The target was the ribonuclease VapC from Bacteroidia.

Target sequence: MAQGLIIVDSCVFIKAFRKDTQARNDLKNIEGRTAYSIITQLELLIGANTKTKKEAITEIFESYYGIPVNAEISKKAVQIMQTYISGQQVLSVPDCLIAATALVTGFPLLTYNTKDFNFIRGLQLFNQKDNKKK

Starting nanobody, numbered sequentially along the chain: QVQLVQSGGGLVQAGGSLRLSCAASVRSASLKSMGWYRQAPGKQRELVADIINEDIILYADSGKGRFTISRDNAKNTVYLQMNRLKPEDTAVYYCHALVEGDKPVYAWGQGTQVTVSS

Structure prediction before any mutation:
Amino acid sequence: MAQGLIIVDSCVFIKAFRKDTQARNDLKNIEGRTAYSIITQLELLIGANTKTKKEAITEIFESYYGIPVNAEISKKAVQIMQTYISGQQVLSVPDCLIAATALVTGFPLLTYNTKDFNFIRGLQLFNQKDNKKK
Amino acid sequence: QVQLVQSGGGLVQAGGSLRLSCAASVRSASLKSMGWYRQAPGKQRELVADIINEDIILYADSGKGRFTISRDNAKNTVYLQMNRLKPEDTAVYYCHALVEGDKPVYAWGQGTQVTVSS
Repeated sequence: MAQGLIIVDSCVFIKAFRKDTQARNDLKNIEGRTAYSIITQLELLIGANTKTKKEAITEIFESYYGIPVNAEISKKAVQIMQTYISGQQVLSVPDCLIAATALVTGFPLLTYNTKDFNFIRGLQLFNQKDNKKK
Repeated sequence: QVQLVQSGGGLVQAGGSLRLSCAASVRSASLKSMGWYRQAPGKQRELVADIINEDIILYADSGKGRFTISRDNAKNTVYLQMNRLKPEDTAVYYCHALVEGDKPVYAWGQGTQVTVSS
């Protein structure tokens, strides 16, 4: 039946932009439900080395639901970093902000780097196997 | 358990306006979001507008500039003001809420018909 939005991590978009078949299929399977953190858009723009690539990224993301970093997401990101930063875990600033976005919105996160997120309490990871293809 | 009760639909001529309301019967502030989806005949249910954590507001392109979502937190009520209605807006409109908990759960209203005649 109707389902909420799914926050898509940078790695999924990067692979889809590089024409990876599974990443493109994963995005197609959730058509109409794709959300992204503004951090993800910034990460893709950093990797775009031509005006043509930058324009393509901008055009693609106009069709998705962009979620800004507001005060609540900012505060949550600090809390996540304070809770989970350790000598053994590496939690990048972009990943922290993306996780905070998922926690604040309640939307599940689609990522191929599940080990980077699965320790964060309350964060829901989207499982493509649970998503019916028909 | 959360119950969502909708009101405000009906028949309107193109160019007209309607306001939809949806009240949540919940004692605690456990709703992460409230918003609206719609389903036209032969189409999948699609997002119309959503308010998440009071200050993240999302609009589908189809209603952007014509529809305004608002929320009265004291009443746990969400509203959708629909202006300059088109026949393409004809659909069943469903209120939804995302309920906070161990696993997020979506609650849905009963649906209300909006019919826009030319």

Nothing here rests on measured binding; every structure and outcome is a computed prediction.

## Mutant 1

With L98->M, the binder likely ranked above the starting design, our first incumbent. The start had no reliable pose, whereas this mutant settled with M98, in CDR3, against the target's G106 and F107. Flexible methionine may have fitted that surface more easily than forked leucine. It became the incumbent.

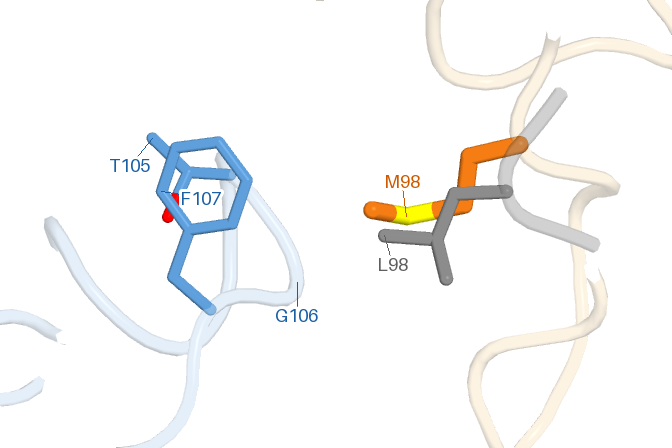
L98->M beside target T105, G106 and F107, with the old side chain gray, the new one orange and the target's residues blue. Throughout, dashed lines are the polar contacts of just the one model drawn; the discussion ignores those that don't recur across predictions.

## Mutant 2

N53->G + L58->F + Y106->F made the binder far less sticky in the prediction, leaving no convincing pose. In CDR2, N53 had hydrogen-bonded to the target's E72 and the backbone of V104, bonds that a glycine side chain cannot make. Binder L58 had rested on target F107, and binder Y106 had grazed target G4. No single change could be blamed.

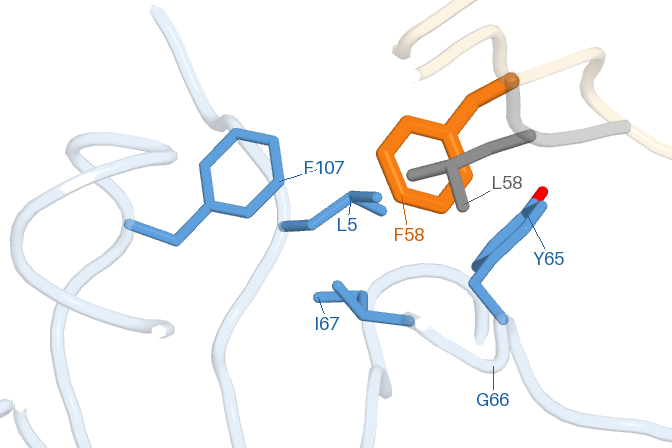
L58->F near target L5, Y65, G66, I67 and F107.

## Mutant 3

Next came L58->Y + M98->I + D102->Y, a much looser predicted binder than the incumbent, with no dependable placement. It put a ring at 58 again and swapped the methionine lying on target G106 and F107 for stiffer isoleucine. Binder D102 had only brushed target Q124, so the other changes seemed the likelier culprits.

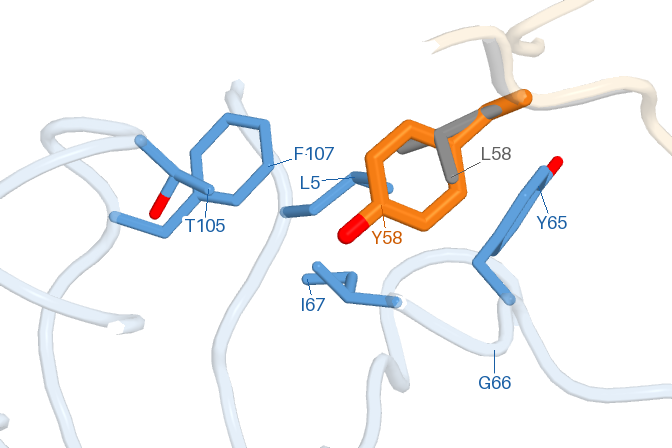
L58->Y laid onto the incumbent's pose, near target L5, Y65, I67 and F107.

## Mutant 4

For M98->T + P104->Q + V105->R, the computed call was far better. T98 kept the packing on target G106 and F107 and added a hydrogen bond to the backbone of target T105. Binder V105 had made no lasting contact, but R105 reached and hydrogen-bonded to target Q124. Q104 gave up proline's light touch on target G106.

Elsewhere, binder S33 came to lie on target F107, while binder I56 left target I67. Binder Y37 moved its backbone partner from target Q3 to L5 and packed on G4. The added polar bonds plausibly helped, though the credit belonged to the set, which became the incumbent.

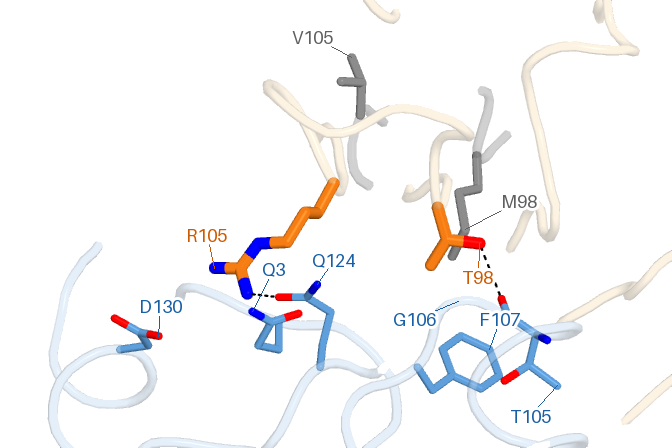
M98->T and V105->R with target T105, G106, F107 and Q124.

## Mutant 5

Following S33->I + D55->V + Y106->F, the target was expected to be bound far worse, and the pose became uncertain. Each change removed a polar group. Binder S33 had sat against target F107, D55 had hydrogen-bonded to target N70, and Y106 had bonded to the backbone of target A2 while covering A2 and Q3. Greasier side chains apparently could not stand in for all of these.

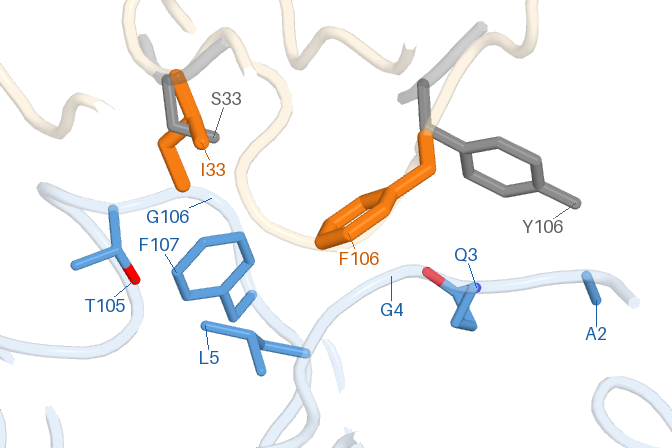
Y106->F and S33->I laid onto the incumbent's pose, near target A2, Q3, T105 and F107.

## Mutant 6

With D55->W + Y106->L, the binder likely fell far below the incumbent, and it found no trustworthy pose. Tryptophan put a large ring where aspartate had accepted a hydrogen bond from target N70. Leucine lacked both the ring and the hydroxyl of the tyrosine at target A2 and Q3. Either loss might have mattered.

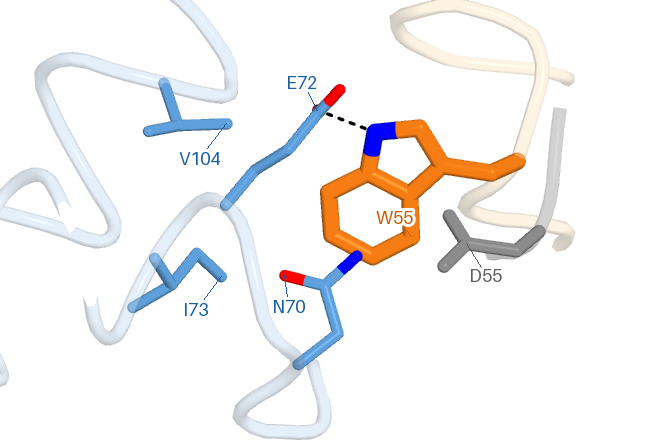
D55->W near target N70, E72, I73 and V104.

## Mutant 7

T98->L + R105->V + Y106->D rendered the modelled binder much less sticky, with no settled position on the target. Returning to the starting residues at 98 and 105 removed the side chains bonded to target T105 and Q124. Aspartate at 106 also offered little to pack against target A2 and Q3.

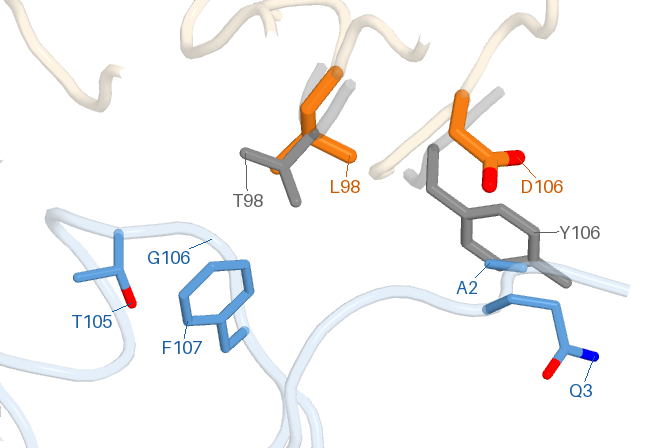
T98->L and Y106->D near target A2, Q3, T105, G106 and F107.

## Mutant 8

The change under test was K32->W, and it gave a far looser predicted binder without a reliable pose. In CDR1, K32 had lain along target V104 and T105 and hydrogen-bonded to the backbone of L103, at the end of a helix. Exposed carbonyls at such an end suit a slender, positively charged side chain. Tryptophan probably lost that match and may have crowded the site.

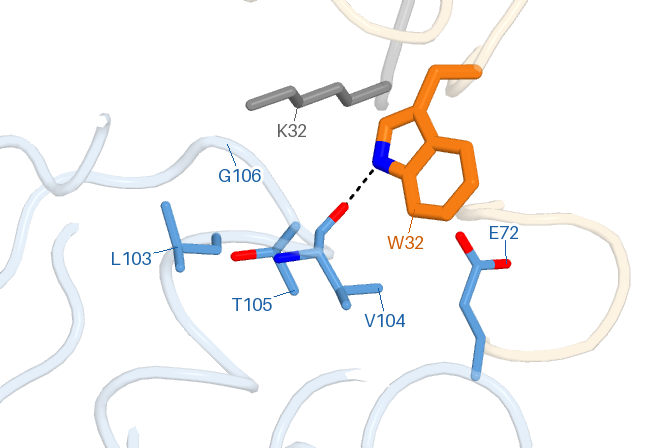
K32->W near target E72, L103, V104 and T105.

## Mutant 9

For I52->L, the predicted call was no real difference. Leucine kept this CDR2 position against target T105 and F107 and reached I67 as well, while binder D55 lost its packing on target N70. The patch seemed to accept either hydrophobic shape. The incumbent stayed, with I52.

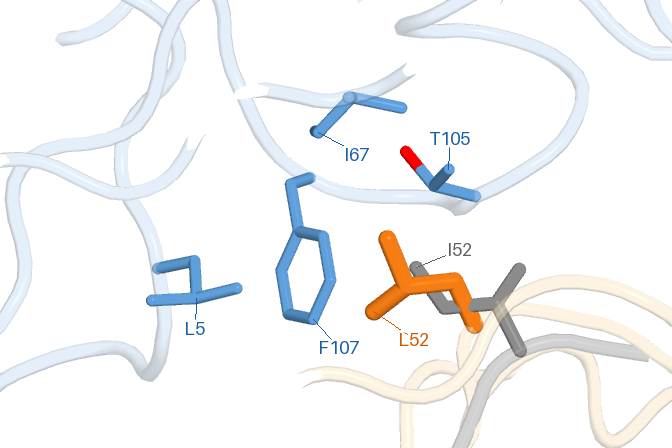
I52->L beside target L5, I67, T105 and F107.

## Mutant 10

After K32->I + Y106->N, modelled binding was far worse than the incumbent's, and no pose was convincing. Isoleucine had no amine to offer the backbone of target L103, and asparagine was probably too short to replace tyrosine at target A2 and Q3. The result fitted a need for lysine at 32, without isolating it.

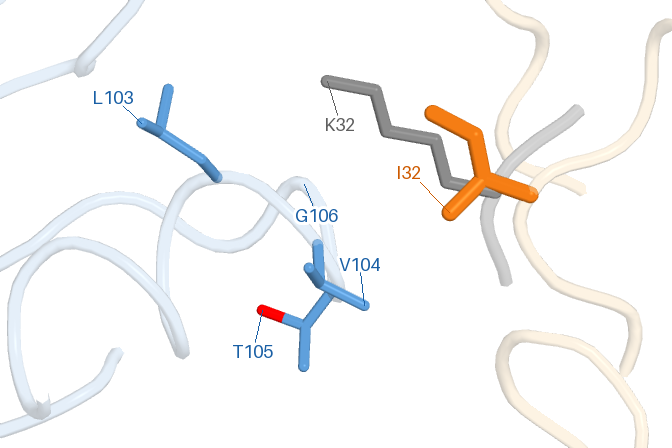
K32->I near target L103, V104, T105 and G106.

## Mutant 11

With A29->S, the binder likely ranked alongside the incumbent. Neither residue at this CDR1 position made lasting contact with the target, so the new hydroxyl presumably had nothing there to engage. A29 was retained.

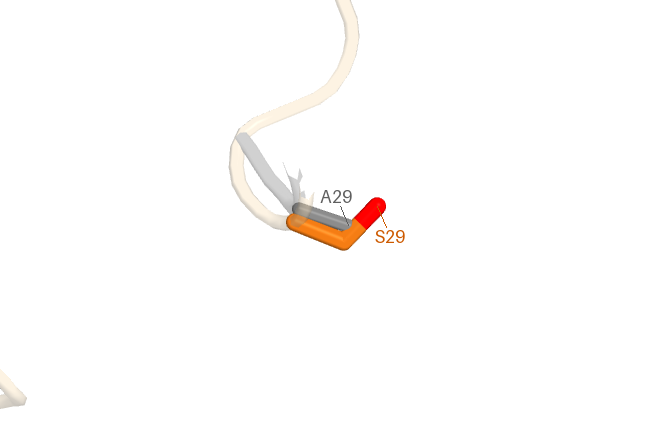
A29->S, with no target residue close enough to be drawn.

## Mutant 12

H96->W + R105->K + Y106->N sharply reduced predicted stickiness and left the placement in doubt. Binder H96 had packed on target G4, where a larger ring may not have fitted. Lysine kept the charge of R105 but not its reach and bonding geometry toward target Q124. The tyrosine at target A2 and Q3 was also gone, so the causes could not be separated.

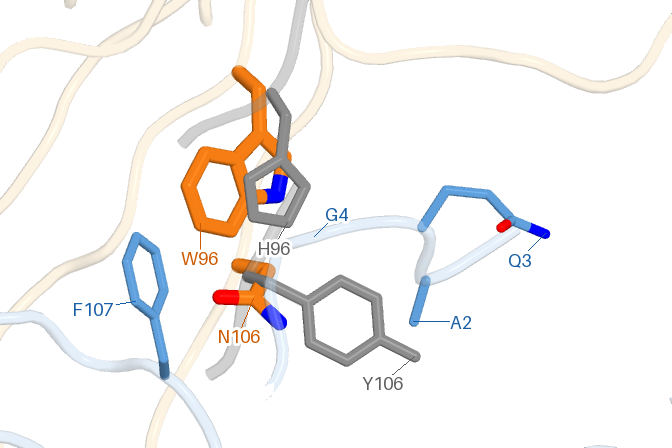
H96->W and Y106->N near target A2, Q3, G4 and F107.

## Mutant 13

We then come to L58->F + H96->T + Y106->I, computed to be a much looser binder with no dependable pose. Binder L58 had only skimmed target L5, Y65, G66 and I67. The other changes replaced the rings lying on target A2, Q3 and G4 with smaller, branched side chains, which may have loosened the hold on the target's N-terminus.

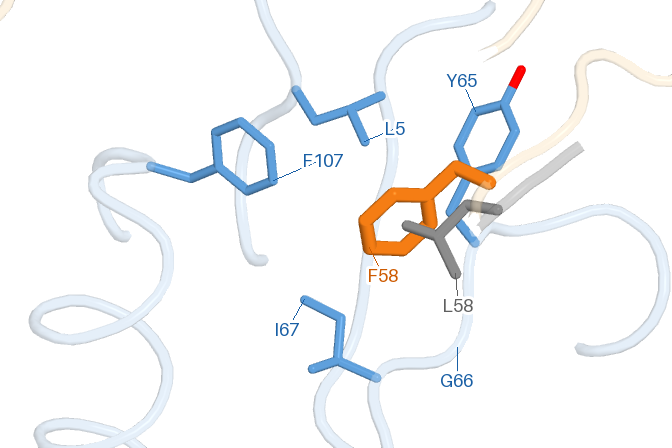
L58->F near target L5, Y65, G66, I67 and F107.

## Mutant 14

For D50->A + Y59->V, the modelled call was better. Binder D50 had grazed target L5 and F107, whereas A50 made no steady contact. Valine at 59 brushed target Y65, much as tyrosine had. Meanwhile, binder S33 gained a hydrogen bond to the backbone of target T105.

Removing a charge from beside hydrophobic residues may have helped, since burying an unpaired carboxylate is costly, but neither change was tested alone. Both were carried forward in the new incumbent.

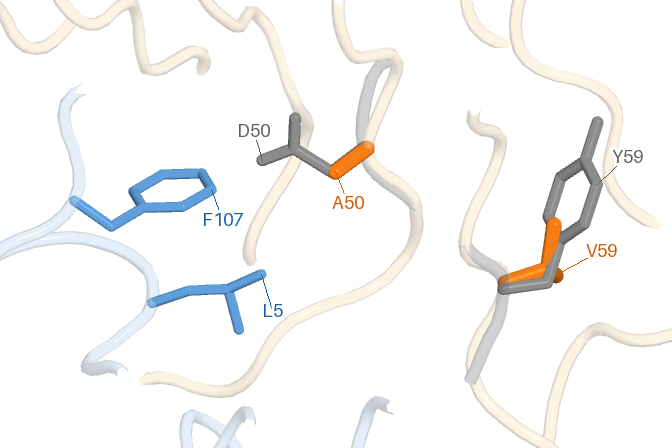
D50->A and Y59->V with target L5 and F107.

## Mutant 15

Following L58->F, the target was predicted to be bound far worse, with no credible pose. In this incumbent, L58 packed against target Y65. Phenylalanine was hydrophobic too, so its size or flat shape was the likely problem. This lone change suggested that a ring at 58 could also have harmed the earlier combinations.

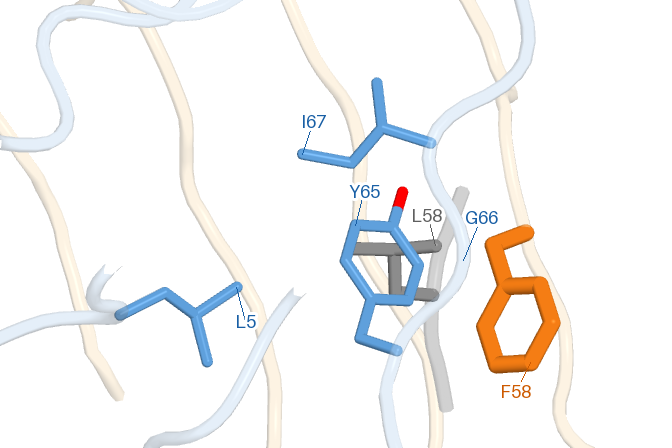
L58->F near target L5, Y65, G66 and I67.

## Mutant 16

With T98->I + Y106->Q, the binder likely ranked far below the incumbent, and its position was unresolved. Isoleucine kept threonine's branching but lacked the hydroxyl for the backbone of target T105. Glutamine replaced a ring that by now simply packed on target Q3. Either could have contributed.

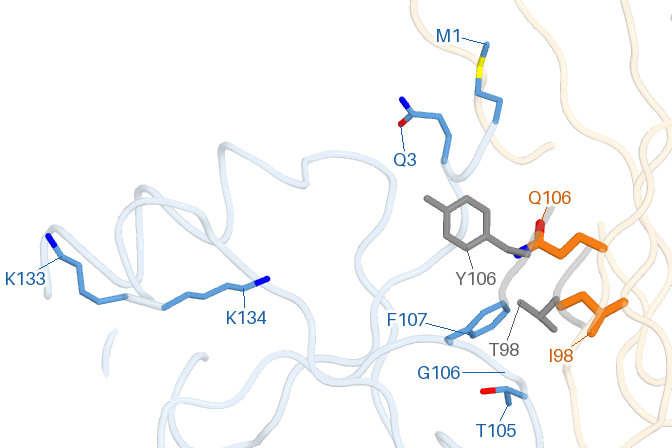
T98->I and Y106->Q near target Q3, T105, G106 and F107.

## Mutant 17

N53->R + D55->S + L58->V left the binder much less sticky in the model, again without a reliable pose. Binder N53 had hydrogen-bonded to target E72; arginine offered a complementary charge but may have been too long. Serine and valine shortened the side chains that met target N70 and Y65. The individual effects remained unknown.

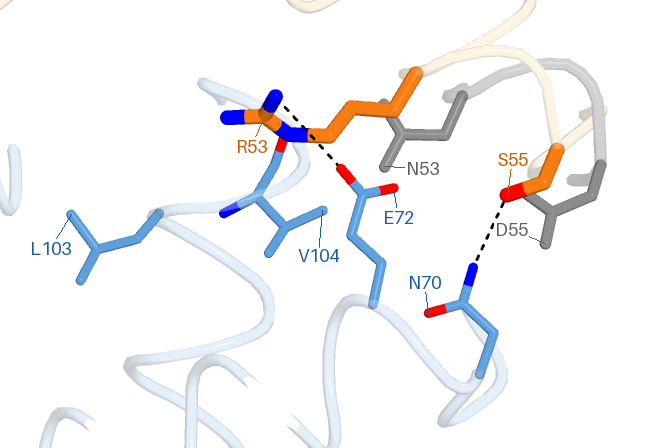
N53->R and D55->S near target N70, E72, L103 and V104.

## The design and its target

The best design overall was mutant 14, which carried D50->A + Y59->V + L98->T + P104->Q + V105->R. It had a confidently modelled interface and ranked far above the start in predicted binding.

Final sequence: QVQLVQSGGGLVQAGGSLRLSCAASVRSASLKSMGWYRQAPGKQRELVAAIINEDIILVADSGKGRFTISRDNAKNTVYLQMNRLKPEDTAVYYCHATVEGDKQRYAWGQGTQVTVSS

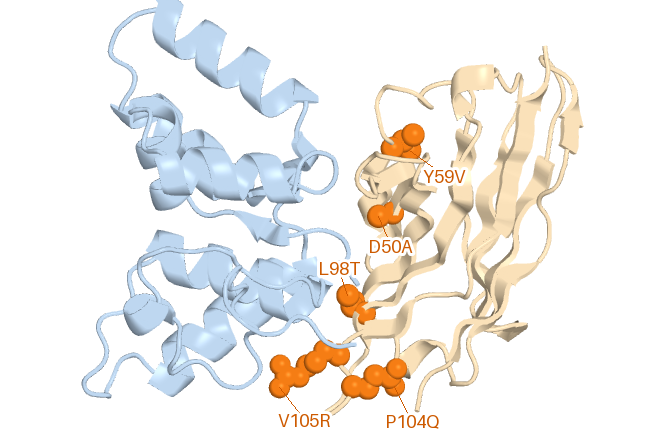
The final complex, with the target pale blue, the binder pale orange and the side chains that differ from the start as orange spheres.

The predictions favored a binder that paired hydrogen bonds to the target's backbone with modestly sized packing groups. Along target L103 to F107, that meant lysine at binder position 32, small hydroxyl-bearing residues at 33 and 98, and isoleucine or leucine at 52. On the neighboring surface, binder N53 and D55 supplied polar partners for target E72 and N70, I56 lay on P68 and N70, and L58 packed on Y65.

The target's N-terminus was met by rings: binder Y37, H96, Y106 and W108. Binder R105 rested on target Q124. Framework residues 44 to 47 and A60 extended the interface over target K28, N29, G32, R33, L5 and Y65, though they were never varied.

The clearest things to avoid were tryptophan at 32 and phenylalanine at 58, each of which alone undid the predicted pose. Every mutant that replaced Y106, N53, D55 or H96 also fared badly, but always alongside other changes. With the same caution, the predictions favored keeping T98 and R105, and having small, uncharged residues at 50 and 59.